# Design review: a minibinder for a Flavobacteriaceae FMN-binding domain-containing protein

Target sequence: MRAFWIIGSLIILFISCKEEPKANMPDSENTRQDLPKKEGLSAVQKEIVSFADSTFSHNSDMNTLFVFKKIDDQGTITDIDMNEGIRLYKELIKSNTVDALPIFEVKNTDTAILSIRGKGFGGAIWAKVLIDRKTLEIKNIEFDHKSETYGYGSAMTQRTFEDQFVGSKIDLEYHSFTLQQNIEKRIDDGVIIDGISGATMTSAAAVQMVNLGLQKYKGYLANDR

Starting binder sequence: DIIKQIIFDMMMTLLPVMQDVNDAINELEASDGDEDDRRQLRRARRILRAIGRIGRALEDALQ

Structure prediction before any mutation:
Amino acid sequence: MRAFWIIGSLIILFISCKEEPKANMPDSENTRQDLPKKEGLSAVQKEIVSFADSTFSHNSDMNTLFVFKKIDDQGTITDIDMNEGIRLYKELIKSNTVDALPIFEVKNTDTAILSIRGKGFGGAIWAKVLIDRKTLEIKNIEFDHKSETYGYGSAMTQRTFEDQFVGSKIDLEYHSFTLQQNIEKRIDDGVIIDGISGATMTSAAAVQMVNLGLQKYKGYLANDR
Amino acid sequence: DIIKQIIFDMMMTLLPVMQDVNDAINELEASDGDEDDRRQLRRARRILRAIGRIGRALEDALQ
């Protein structure tokens, strides 16, 4: 556990230096996972289709393009249907409490879309990663973020930052990427990523998310080769 | 440059604190919110703004 010093406990919940009360908050209606069944492709579905391959028709039925799977925290891989895949994708973006991660395999290719979530400087961040399952090469990546409190998140969604990850072979055991500004304390041989000028902490958070997030798919990426 | 490395280290220390404050804000916004929760939310937002100002100052000093 990296957070052994008391930074987290300094924060607002314990200003009085007392134990956190166990709040049994009502876990009310987490019903946003359901998509309307009778609408055409949702914006999320069109986004995913377009990300997989720019030549795909935006109106293509995802069932014709993808095989859907999930991986749980024990590494167990299960086939799922499209609706469950989309639900897990949306829940990952909404919450960091999902019990499985979605995998969208692109039919007739060696590539799959993996989804990762992290904590940015200004709020939650997430990304889609198109990865070649045989070579472990990132073929494409797109970052996104929850509404910015301080305007930092938009910097990491620029192609100039995203493209630095493309073409790299990831490492399932060590950090795949290292921020250039961290070079004096390098403890791994990862691919060097130039941070965004004026957004160093955002850059660091994005690199951290890629390194740690893709390792959650280790059971999928190591076994399916 | 040793000074730039110190500033970078400070930013890397600040990042997880900011992440924790954001997590606390999100949790408090999602709750049904008694008056203690609303008071804590106002305090958390003040802290977030203060940390943001420090982060900008560190970023400026790094350049």

All structures and binding effects here come from computation, not measurement.

## F8D+A44E

The starting binder is the first incumbent. Its Phe8, on helix 1, rests against the target's Leu179, Gln181, Asn182 and Thr200, while Ala44, on helix 2, has no stable contact. F8D+A44E, when placed in the incumbent, shifts predicted binding very unfavorably.

No reliable binding geometry emerges. Trading a well-packed ring for a small charged group is the likely cause, though neither substitution is tested alone.

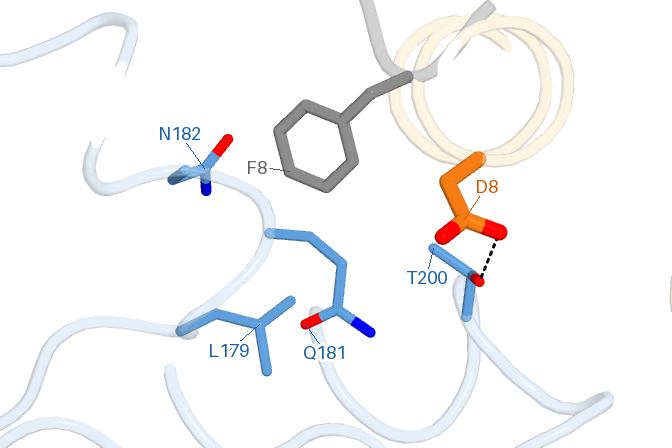
F8D, with the old side chain in gray, the new one in orange, and target residues Leu179, Gln181, Asn182 and Thr200 in blue. Throughout, dashed lines are the polar contacts of just the one model drawn; the discussion ignores those that don't recur across predictions.

## D9E+Q40E

Binder Asp9, on helix 1, grazes target Lys185, and Gln40, on helix 2, makes no lasting contact. Under this variant, interaction with the target is expected to be essentially unaffected.

The binder shifts, and the longer Glu9 forms a salt bridge with Lys185, perhaps too exposed to water to add much. The incumbent stays.

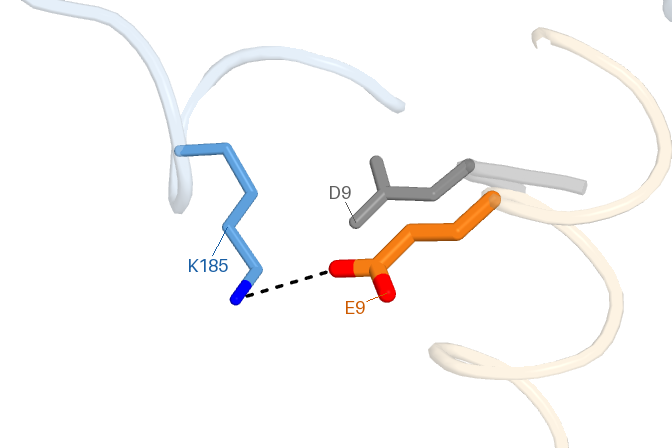
D9E beside target Lys185.

## Q19T

Binder Gln19, on helix 1, lies against target Lys119 and hydrogen-bonds to its backbone. Q19T is predicted to be affinity-lowering.

Thr19 still touches Lys119 but bonds to the backbone of target Gly120. The binder moves, its Asp23 losing a salt bridge to Lys119 and its Gln5 gaining hydrogen bonds. Threonine is probably too short to preserve the original arrangement.

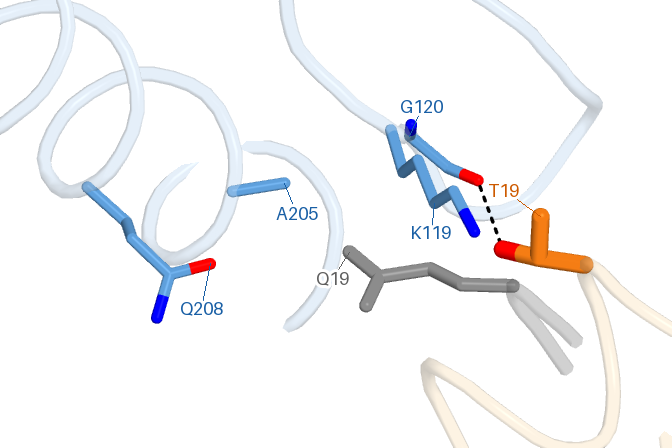
Q19T with target Lys119, Gly120, Ala205 and Gln208.

## Q5M+D37P

Binder Gln5, on helix 1, leans on target Glu184, while Asp37, on helix 2, has no regular partner. With Q5M+D37P included, the binder is expected to underperform the incumbent.

The candidate cannot be placed on the target with confidence. Proline may disturb helix 2, but a cost from methionine cannot be excluded.

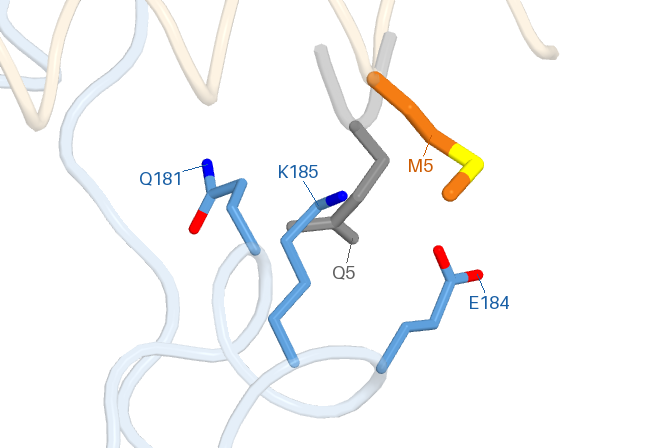
Q5M near target Gln181, Glu184 and Lys185.

## M11G+Q40S

Binder Met11, on helix 1, sits against target Thr200 and Met201, whereas Gln40 has no stable contact. If M11G+Q40S is introduced, predicted binding weakens sharply.

No dependable complex results. Glycine removes a hydrophobic side chain and tends to loosen helices, making it the likelier culprit of the pair.

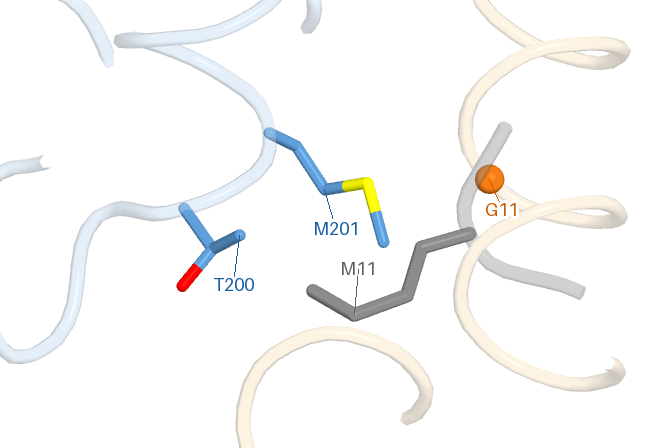
M11G with target Thr200 and Met201.

## Q40E+E59N

Unlike Gln40, binder Glu59 on helix 2 engages the target, hydrogen-bonding to the backbone of Gly198 and Thr200 and to the Thr200 side chain. Placed in the incumbent, Q40E+E59N shifts computed binding unfavorably.

The new contacts are uncertain. Since Q40E is tolerated alongside D9E, suspicion falls on Asn59: a neutral amide should suit a cluster of hydrogen-bond donors less well than a carboxylate does.

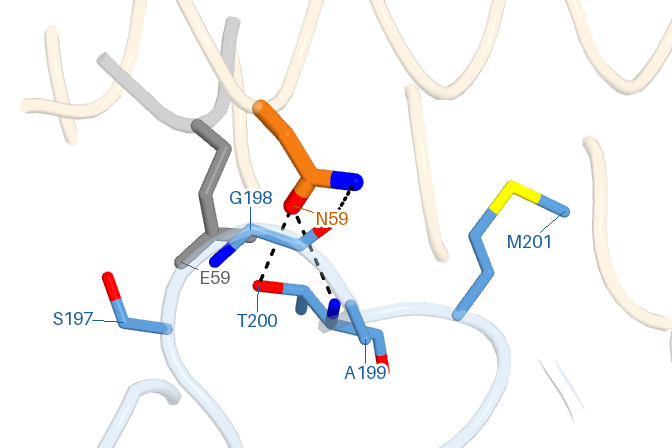
E59N beside the target segment from Ser197 to Met201.

## D23T+E59D

Binder Asp23, on helix 1, forms a salt bridge with target Lys119, and Glu59 holds target Gly198 and Thr200. Under D23T+E59D, the modelled interaction is about the same, and the incumbent stays.

Thr23 hydrogen-bonds to Lys119, and Asp59 to target Ala199 and Thr200. Binder Gln5 gains backbone bonds, while Asp9 nears the like charge of target Glu184. Effects may offset each other, but a shorter acid appears adequate at position 59.

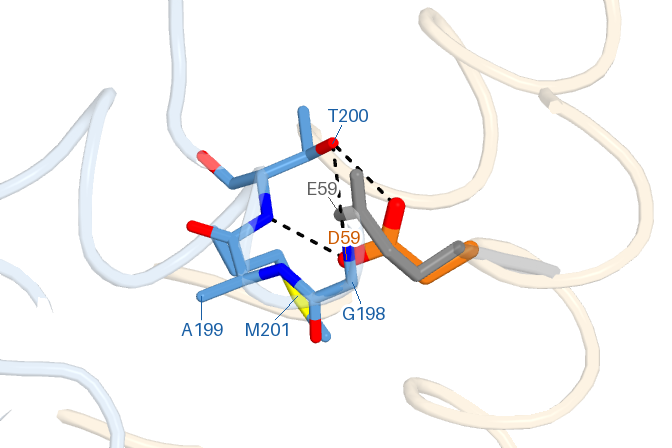
E59D with target Gly198 to Met201, the old binder overlaid on the new pose.

## Q5A+Q40E

Of these binder glutamines, only Gln5 consistently touches the target, at Glu184. Q5A+Q40E is predicted to be affinity-preserving and is not adopted.

The binder repositions, and neither new residue holds a contact, suggesting that the packing against Glu184 is worth little.

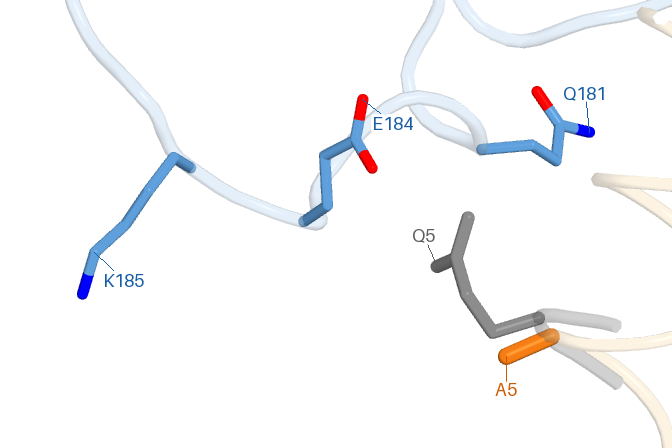
Q5A with target Gln181, Glu184 and Lys185.

## Q19R

This substitution replaces the binder amide that bonds to the backbone of target Lys119. As long as Q19R is included, the binder is predicted to underperform the incumbent.

Its placement becomes unreliable. Arginine is longer and brings positive charge toward a lysine. Together with the threonine result, this suggests that glutamine's reach and neutrality fit the site.

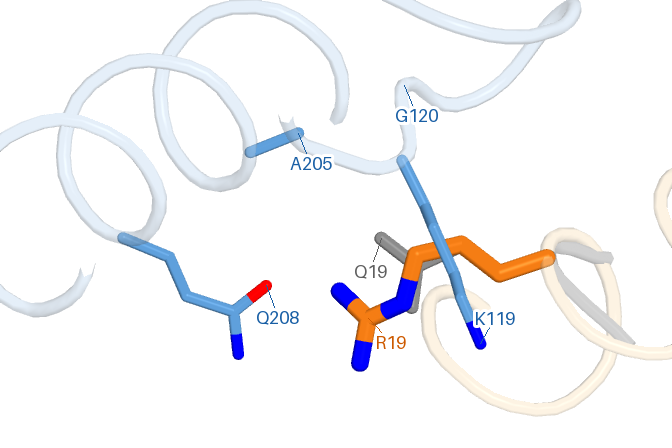
Q19R overlaid on the earlier design's pose, with target Lys119, Gly120, Ala205 and Gln208.

## Q5A

Here binder Gln5, which rests on target Glu184, changes alone. If Q5A is introduced, predicted binding stays about the same, and the incumbent remains.

The binder again shifts, with Ala5 making no lasting contact. The glutamine seems dispensable, so its loss alone is unlikely to explain Q5M+D37P.

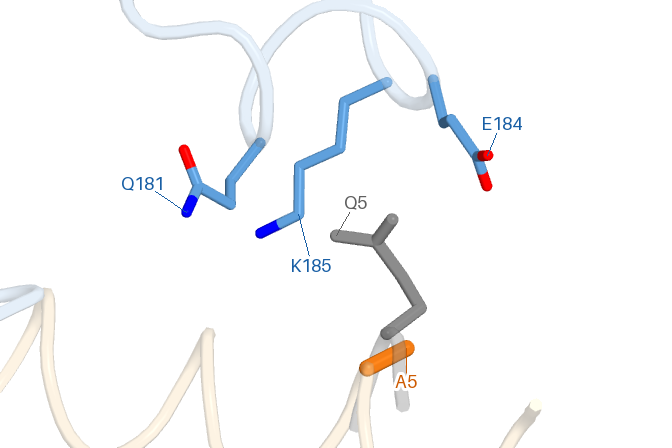
Q5A beside target Gln181, Glu184 and Lys185.

## R49L

Binder Arg49, on helix 2, hydrogen-bonds through its backbone to target Tyr150. R49L, when placed in the incumbent, leaves predicted binding about where it was and is not kept.

The backbone bond survives a shift in pose. Leu49 now also packs against Tyr150, and binder Arg56 against target Tyr152. The contacts do not explain why this brings no gain.

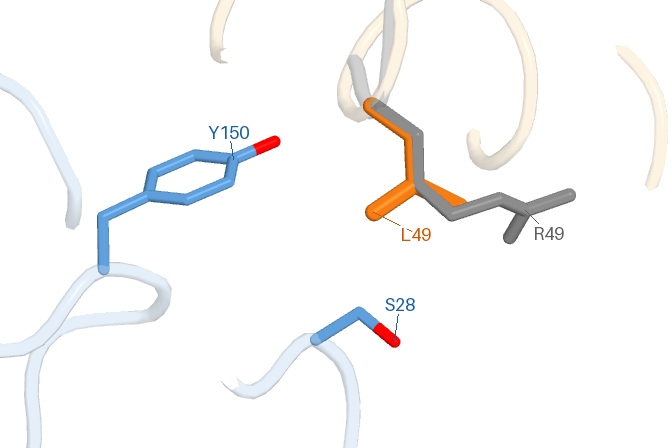
R49L with target Ser28 and Tyr150, the old binder overlaid on the new pose.

## R49W+E59Y

Aromatic rings replace binder Arg49, bonded to target Tyr150, and Glu59, bonded to target Gly198 and Thr200. Under this variant, interaction is predicted to be strongly disfavored.

No trustworthy geometry is found. Tyr59, like Asn59, lacks the carboxylate, and it may also crowd the loop. The bulk of Trp49 could contribute too.

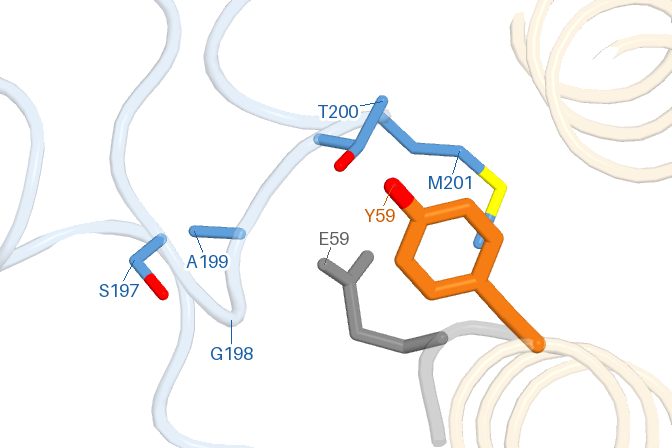
E59Y overlaid on the earlier design's pose, with target Ser197 to Met201.

## G52M+L62Y

On binder helix 2, Gly52 only brushes target Phe121 and Tyr152, and Leu62 rests on target Thr200. G52M+L62Y is predicted to be affinity-enhancing, and this candidate becomes the incumbent.

Met52 nestles among target Phe121, Tyr150 and Tyr152, while Tyr62 skims Gln181 and Thr200. Binder Asp9, Leu14 and Gln63 gain contacts with target Lys185, Phe121 and Ser197, respectively. Methionine plausibly fills an aromatic hollow and steadies the helix, but the gain belongs to the pair.

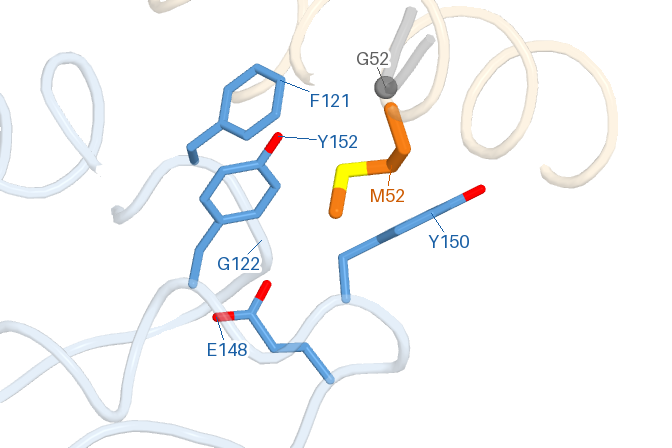
G52M with target Phe121, Gly122, Glu148, Tyr150 and Tyr152.

## L48K

Binder Leu48, on helix 2, touches target Tyr150 in the starting design but has no stable contact in the incumbent. With L48K included, the binder is expected to outbind the incumbent, and the substitution is carried forward.

Lys48 hydrogen-bonds to the backbone of target Gly122. Binder Glu59 gains a bond to the backbone of target Met201, while Asp9 leaves target Lys185. Lysine probably helps by offering the loop a donor that leucine lacks.

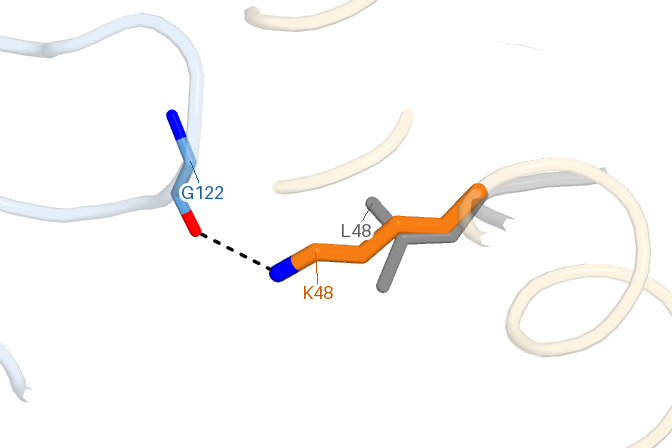
L48K beside target Gly122.

## E59D

Binder Glu59 now lies along target Gly198, Ala199 and Thr200, bonding to Thr200 and the Met201 backbone. If E59D is introduced, computed binding stays about the same, so glutamate is retained.

Asp59 keeps the packing and the Thr200 bonds but loses the Met201 bond, and binder Leu14 parts from target Phe121. The carboxylate seems to matter more than its reach.

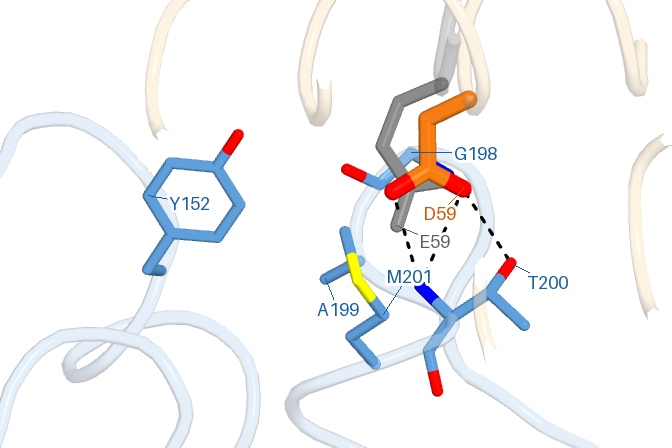
E59D with target Tyr152 and Gly198 to Met201.

## G52M+L62Y+L48K

The best design carries these three substitutions. It is predicted to bind far better than the start, with a confidently modelled interface.

Final binder sequence: DIIKQIIFDMMMTLLPVMQDVNDAINELEASDGDEDDRRQLRRARRIKRAIMRIGRALEDAYQ

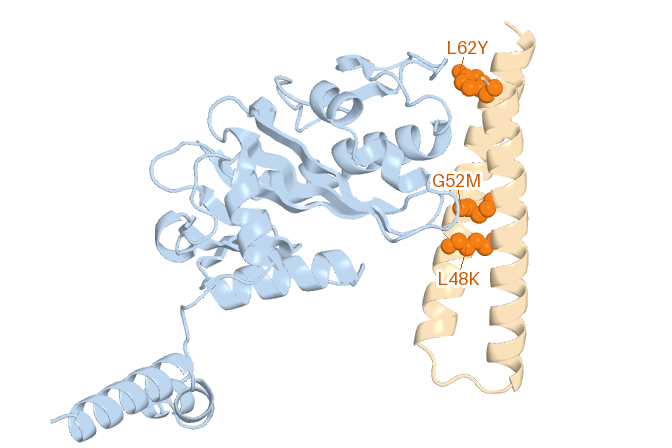
The final complex, with the target in pale blue, the binder in pale orange, and the side chains changed by G52M+L62Y+L48K as orange spheres.

## What the target wants

On binder helix 1, the predictions favor a large hydrophobic face: Phe8 against target Leu179 and Thr200, and Met11, Met12, Leu14, Leu15 and Met18 across the target surface around Met201 and Phe121. Only positions 8 and 11 of this face are probed, both in paired substitutions. At position 19, glutamine is preferred for bonding to the target's Lys119 backbone.

On helix 2, they favor either acid at position 59 beside target Thr200, lysine at 48 reaching target Gly122, and Met52 among the target's aromatic rings, accompanied by Tyr62. Binder positions 5, 9, 23, 40 and 49 each tolerate some change.

The predictions argue against threonine or arginine at 19. With less certainty, because the evidence comes from pairs, they also discourage aspartate at 8, glycine at 11, proline at 37 and loss of the negative charge at 59.